A tryptophan on one of the target's helices lies at the heart of this site, with other aromatic side chains around it and polar loops to either side. The target is a DUF4440 domain-containing protein from Eubacteriales Family XII. Incertae Sedis, possibly a single domain of it, and the binder is a nanobody. Every structure and outcome here is computed, and none is a laboratory measurement.

Target sequence: MERSLDQIRKDIDKGNAKWIQAWKNQDSVALSNAFHPNGAILTDGGAMMHGRKEIAEGIGQTMKRIGRAVFTIETIDVYHVDGDIYEKGKYTLTTEHTEDSSGNFVVVWKYGEDGELYFYRDIGI

Starting nanobody: QVQLQESGGGLVQAGGSLRLSCAGSGRTFSLYIMAWFRQAPGKEREFVSSINQSGSSTVYRDSVKGRFTIARDNAANAVYLQMNSLKPEDTAVYYCAAYNPWLYSDYWGQGTQVTVSS

In silico complex, binder last:
Amino acid sequence: MERSLDQIRKDIDKGNAKWIQAWKNQDSVALSNAFHPNGAILTDGGAMMHGRKEIAEGIGQTMKRIGRAVFTIETIDVYHVDGDIYEKGKYTLTTEHTEDSSGNFVVVWKYGEDGELYFYRDIGI
Amino acid sequence: QVQLQESGGGLVQAGGSLRLSCAGSGRTFSLYIMAWFRQAPGKEREFVSSINQSGSSTVYRDSVKGRFTIARDNAANAVYLQMNSLKPEDTAVYYCAAYNPWLYSDYWGQGTQVTVSS
Repeated sequence: MERSLDQIRKDIDKGNAKWIQAWKNQDSVALSNAFHPNGAILTDGGAMMHGRKEIAEGIGQTMKRIGRAVFTIETIDVYHVDGDIYEKGKYTLTTEHTEDSSGNFVVVWKYGEDGELYFYRDIGI
Repeated sequence: QVQLQESGGGLVQAGGSLRLSCAGSGRTFSLYIMAWFRQAPGKEREFVSSINQSGSSTVYRDSVKGRFTIARDNAANAVYLQMNSLKPEDTAVYYCAAYNPWLYSDYWGQGTQVTVSS
């Protein structure tokens, strides 16, 4: 399937909105559904959560520890390379115990068989 | 990954001061929000203070505002808690924590005992 950069950007915004809403609602299942069925998170410690079940379980524990988390996301650049879509962006984060936290990120997106765009690789390094 | 080690705890008289240090290891220390928590015997662990990645913003539990100051030194991979005007109710094991929900990781130190005698 061939898609314009404008459509890819709209699909990224939709996926990021799902991710943001899931953290705000402490809904680990909704968060996992924003990931591709074969998606993976590689944590900074080298542990891997692969697939929606592992992602929901692992993120659910984090959500319990930190409570309601309010993110903003600003997409800076989008690259399309060999069927994979790379997003470079910035986030802010507020929780009960954290104000004015921010950082940069790069994530990989992939279209699923249903035509929807999903987080594919999220690497904490 | 981040490994954290607290130091600087001990016994101090009420009204005294202590400075806790948390030494971090790992090349991504500056990507983490740093926090101090404490746990007194028979009580749940409670938030004390936090500092964002750059050090530009801090949050304090109300009962320690004006007495405790958190700071970080990213070049040294360290975070500090200056505790002044200590009270017996500050007696607890103090834990350093590092977390970043975007990296899906949080790390805890082993804790350091602070005992404030009257």

Residues are numbered sequentially along each chain, not by an antibody scheme. The tryptophan is the target's W19, and the binder's CDR3 reaches into the region around it. CDR1 meets the target's D44, while CDR2 lies along the target's H97 to S102. Each variant is made from the running best and compared with it.

The first variant is P101→A, in CDR3, where the proline rests against the target's W23, I66, F71 and L93. The change is predicted to be harmful, and no reliable binding pose emerges. Alanine offers less nonpolar surface and frees a backbone that proline restrains, either of which could unsettle the loop.

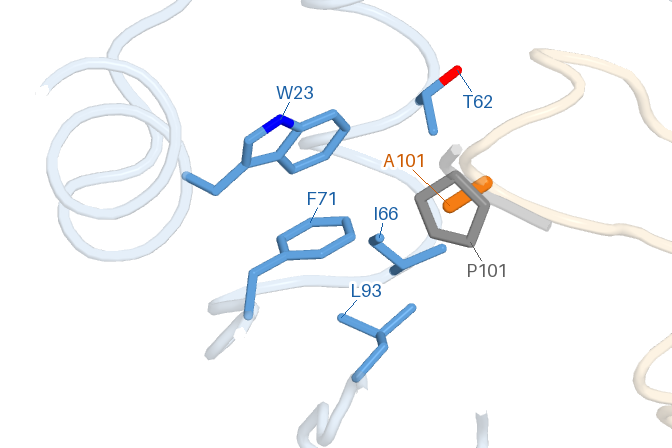
P101→A beside the target's W23, I66, F71 and L93, with the old side chain gray, the new one orange and target residues blue. Only one of the repeated predictions is pictured each time, with dashes for its possible hydrogen bonds; the text counts only contacts that most of the models share.

In CDR1, I33→F replaces an isoleucine that touches the target's T98 and S101. The modelled interface deteriorates sharply. The binder cannot be placed with confidence, perhaps because a rigid ring needs more room than this stretch of the target allows.

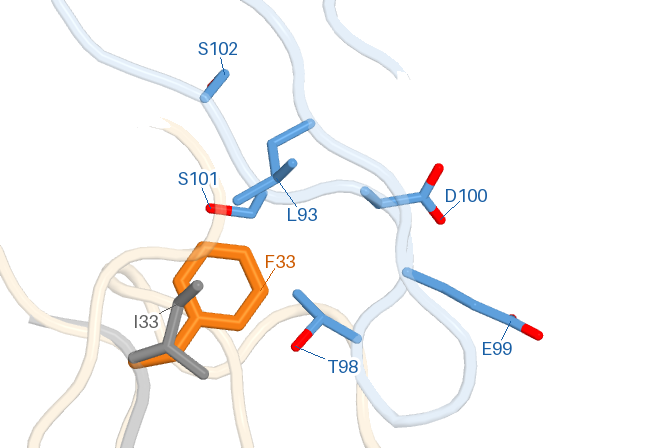
I33→F laid onto the earlier design's pose, near the target's T98, E99, D100 and S101.

W102→R alters a CDR3 tryptophan surrounded by the target's W19, F71, I73, Y91 and F105. The change is predicted to be very helpful, and the variant becomes the running best. Arginine keeps these neighbors except I73 and adds a salt bridge to the target's D122. Elsewhere, the binder's Y104 gains packing against W19, its S105 and Y107 engage the target's D44, and its S57 loses a hydrogen bond to the target's E99 backbone. The likely advantage is that arginine can lie against aromatic rings while also pairing with a carboxylate among them.

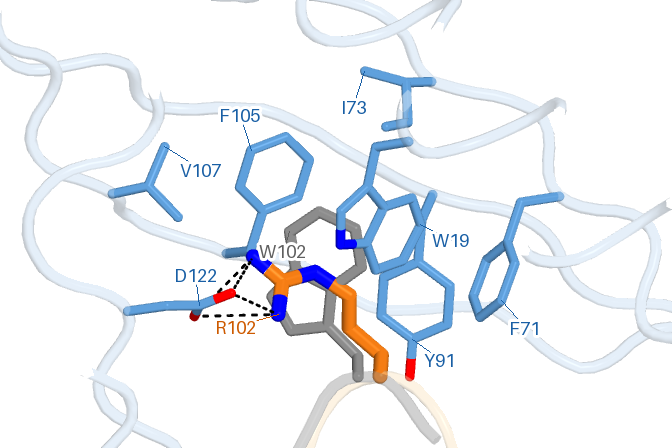
W102→R among the target's W19, F71, Y91, F105 and D122.

Y104→F removes the hydroxyl from a CDR3 tyrosine that hydrogen-bonds to the target's W19 and D122 and nestles against both, along with W23, I41 and I59. The modelled interface deteriorates. Phenylalanine preserves the packing but forms neither hydrogen bond, which suggests that the ring alone leaves the polar groups of this pocket unsatisfied.

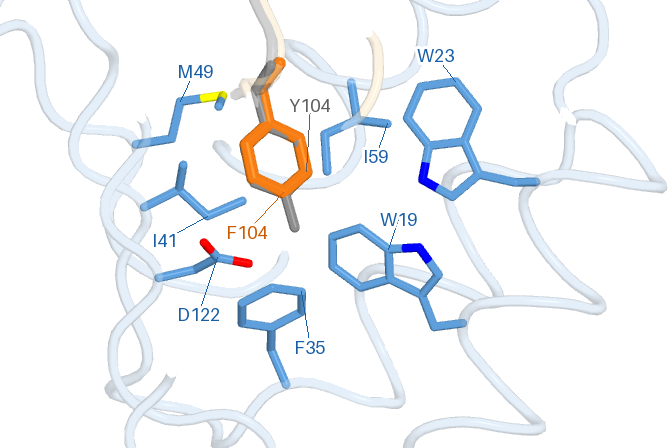
Y104→F with the target's W19, W23, I41, I59 and D122.

The CDR3 asparagine replaced in N100→Y makes a hydrogen bond to the target's Y91. This change is predicted to be very harmful, leaving no dependable pose. Tyrosine can also form hydrogen bonds, but its hydroxyl sits much farther from the backbone, and its ring may not fit.

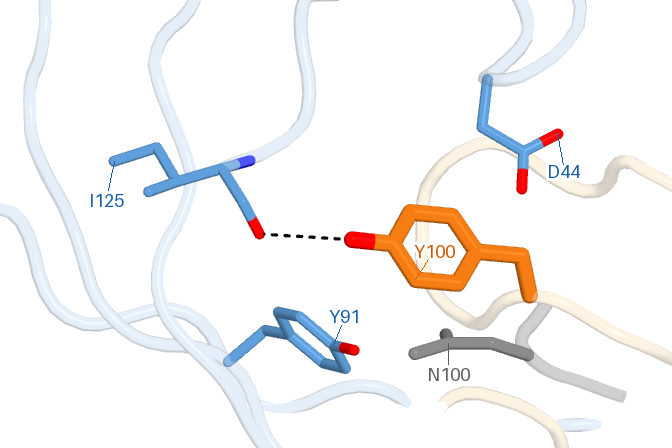
N100→Y near the target's D44, Y91 and I125.

At the end of CDR3, Y107→H replaces a tyrosine that leans on the target's D44 and hydrogen-bonds to it and to the backbone of G45. The change is predicted to be harmless, with no clear gain, and is not carried forward. Histidine makes no lasting contact with the target. The binder's R27 and S105 also let go of D44, while its T28 gains a hydrogen bond there. D44 appears able to trade partners at little cost.

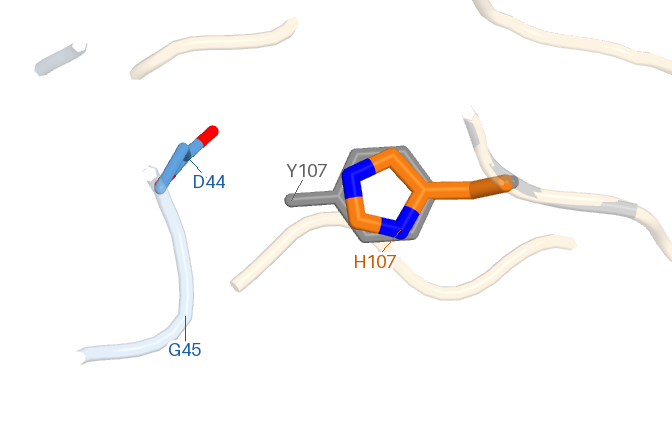
Y107→H beside the target's D44 and G45.

P101→F puts an aromatic ring where the binder's proline meets the target's W23, I66, F71 and L93. The modelled interface deteriorates markedly. Phenylalanine keeps I66 and L93 and reaches the target's T62, but loses W23 and F71. The binder's Y32 and D106 lose packing on the target's D44 and R65, respectively, and new hydrogen bonds from the binder's Q53 to the target's Y91 and S102 backbone do not compensate. Since alanine also fares badly, the position probably calls for a particular shape as well as nonpolar character.

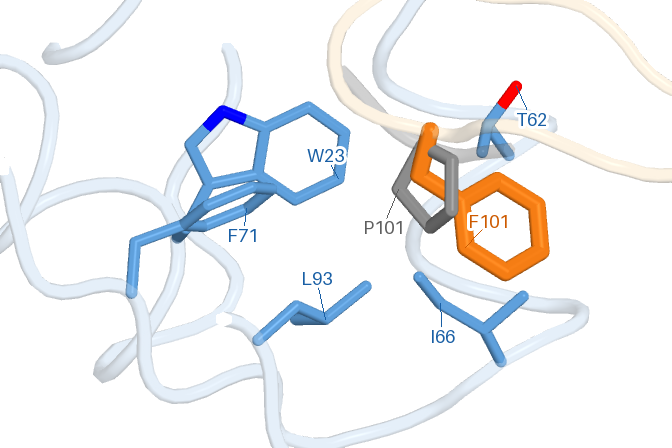
P101→F among the target's W23, T62, I66, F71 and L93.

M34→L changes a CDR1 methionine that has no persistent contact with the target. It is predicted to be helpful, and this variant, which retains R102, becomes the running best. Leucine makes no steady contact either, and the binder's Y32 and Y107 lose packing against the target's D44, so the contacts do not explain the gain. This position usually faces a nanobody's core, where leucine might support the loops differently.

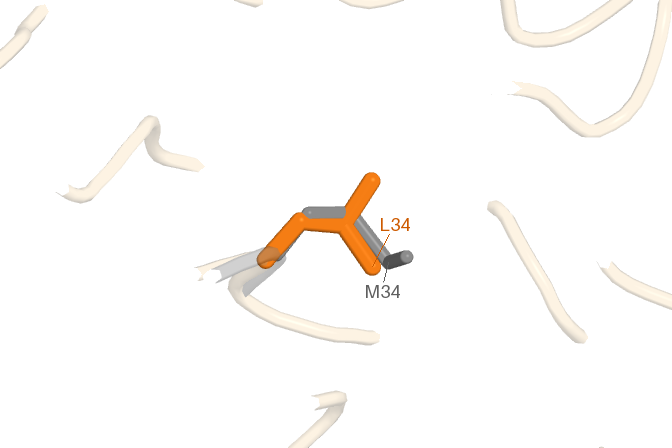
M34→L, with no target residue close enough to be drawn.

With P101→K, a lysine takes the place of the binder's proline, which now touches the target's A69 as well as W23, I66, F71 and L93. The change is predicted to be severely harmful. No convincing pose is found, plausibly because a long, charged chain suits neither the hydrophobic patch nor the bend of the loop.

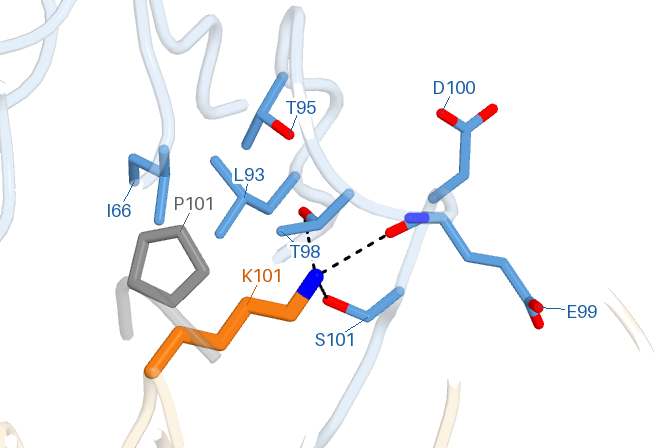
P101→K with the target's I66, L93, T95 and T98 to S101.

P101→S tries a small polar residue against the same nonpolar patch. The modelled interface deteriorates greatly, and the binder's placement is again uncertain. Smaller, larger and charged replacements all give up proline's compact ring and fixed backbone, which is the simplest reading of their shared outcome.

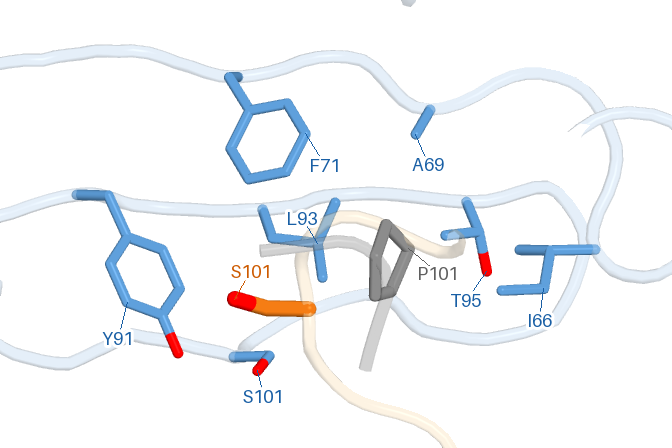
P101→S laid onto the earlier design's pose, near the target's I66, A69, F71 and L93.

Y104→S shortens the binder's tyrosine, whose ring lies among the target's W19, W23, I41 and I59 and whose hydroxyl bonds to W19 and D122. The predicted harm is large, and no trustworthy pose remains. Serine has a hydroxyl but is probably too short to deliver it or to fill the pocket. Taken with the phenylalanine variant, this suggests that both ring and hydroxyl contribute.

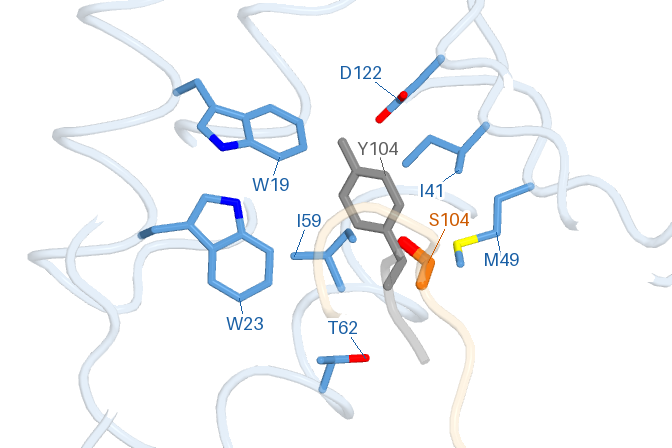
Y104→S with the target's W19, W23, I41, I59 and D122.

In CDR1, Y32→R replaces a tyrosine hydrogen-bonded to the target's D44. The modelled interface deteriorates substantially. Arginine does form a salt bridge with D44, but the binder's P101 loses touch with the target's A69 and F71. An ion pair on a loop, where water can compete for both charges, may be worth less than the packing lost deeper in the site.

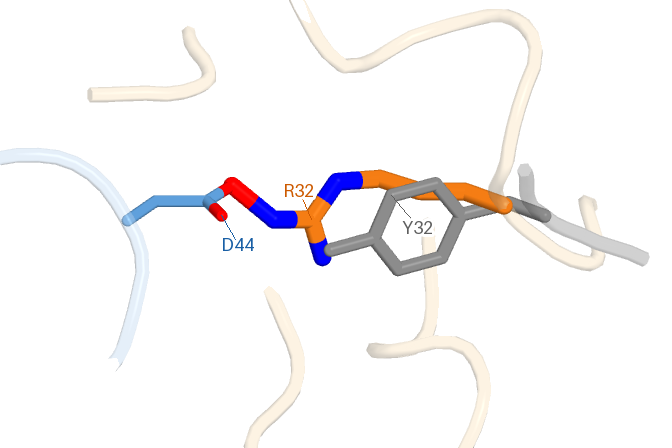
Y32→R beside the target's D44.

N52→Y alters a CDR2 asparagine that hydrogen-bonds to the backbone of the target's D100. The change is predicted to be highly harmful and yields no well-defined pose. Bonding to a backbone requires a close approach, which a bulky ring would probably obstruct.

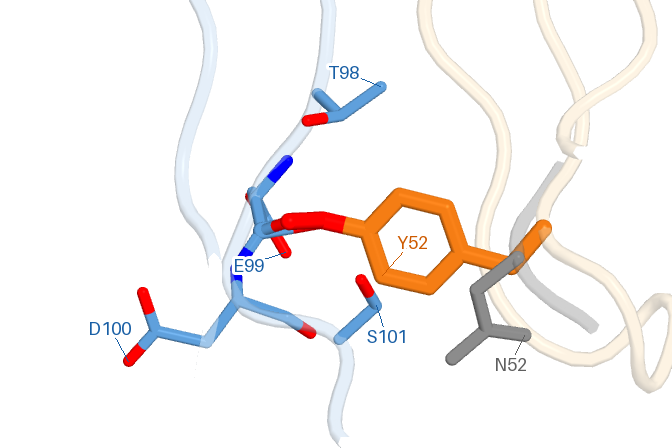
N52→Y near the target's T98, E99, D100 and S101.

The CDR3 leucine changed in L103→S sits against the target's G124. With serine there, the modelled interface deteriorates badly. The new residue touches the target's D44 and makes a backbone-to-backbone hydrogen bond with it. However, the binder's F37 leaves the target's H97, its Y99 loses a hydrogen bond to T98, and its P101 parts from W23. Such scattered losses suggest that leucine, covering the surface a glycine leaves open, helps seat the whole binder.

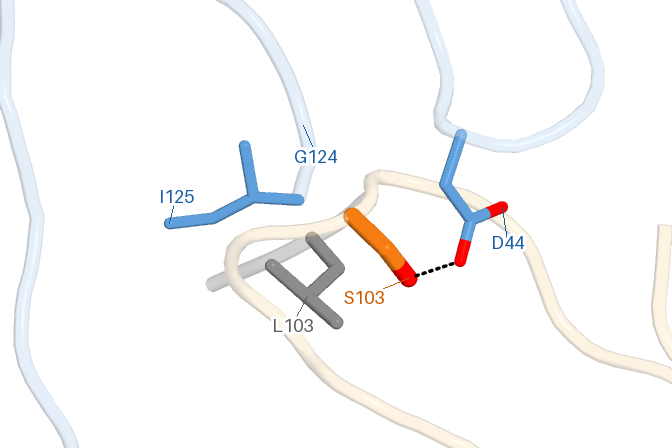
L103→S with the target's D44, G124 and I125.

V59→I lengthens a CDR2 valine that touches the target's E99. The modelled interface holds steady, and the running best keeps valine. Isoleucine reaches the target's H97 and T98 as well as E99, so there seems to be room for an extra methyl group but little reward for it.

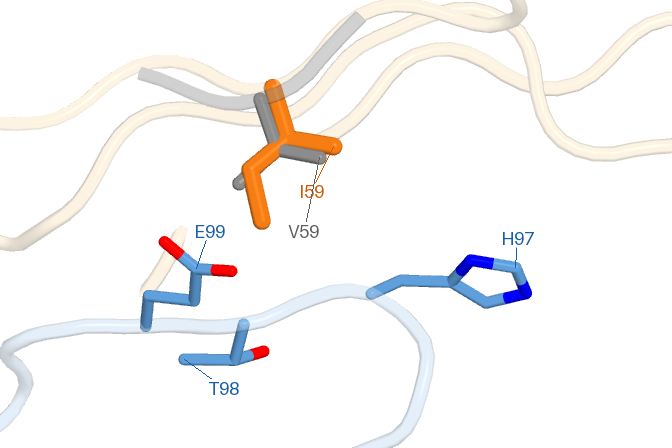
V59→I along the target's H97, T98 and E99.

N100→W places an indole where the binder's asparagine hydrogen-bonds to the target's Y91. The change is predicted to be strongly harmful. As with tyrosine here, no credible pose results, consistent with a space too tight for an aromatic side chain.

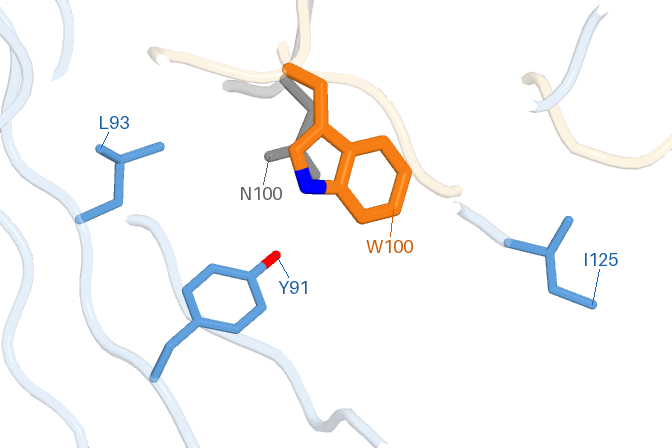
N100→W laid onto the earlier design's pose, near the target's Y91, L93 and I125.

The best design overall carries M34→L + W102→R. Its interface is predicted with confidence and is much improved over that of the starting nanobody.

Final nanobody: QVQLQESGGGLVQAGGSLRLSCAGSGRTFSLYILAWFRQAPGKEREFVSSINQSGSSTVYRDSVKGRFTIARDNAANAVYLQMNSLKPEDTAVYYCAAYNPRLYSDYWGQGTQVTVSS

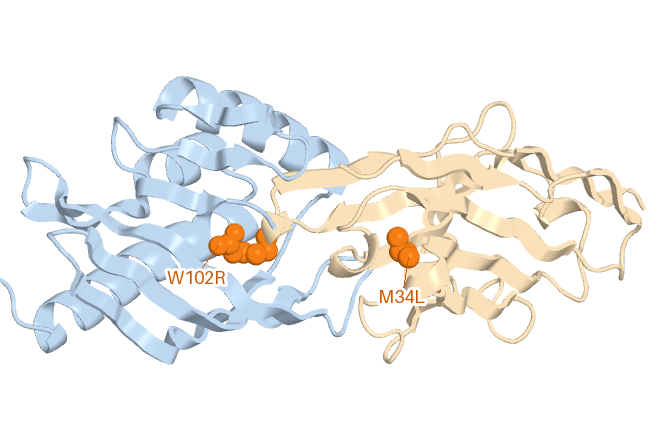
The whole final complex, with the target pale blue, the binder pale orange and the side chains that differ from the start as orange spheres.

Against this target, the predictions favor a closely fitted CDR3, with binder positions 100 to 104 carrying the interface. They prefer a compact asparagine at 100 to bond with the target's Y91, proline at 101 against the patch of W23, I66, F71 and L93, and leucine at 103 over G124. The target's D122, set among aromatic rings, is best served by side chains that both pack and make polar bonds: arginine at 102 and tyrosine at 104.

Outside that stretch, the predictions favor the binder's I33 and N52 beside the target's T98 to S101, tyrosine at 32 facing D44, and leucine at 34, though it makes no steady contact. Binder positions 59 and 107 tolerate the conservative changes tried. The changes to avoid are aromatic bulk at 33, 52 or 100, replacing the proline, shrinking 103 or 104 to serine, removing the hydroxyl at 104, and pursuing a salt bridge with the target's D44 at the expense of packing in the center of the site.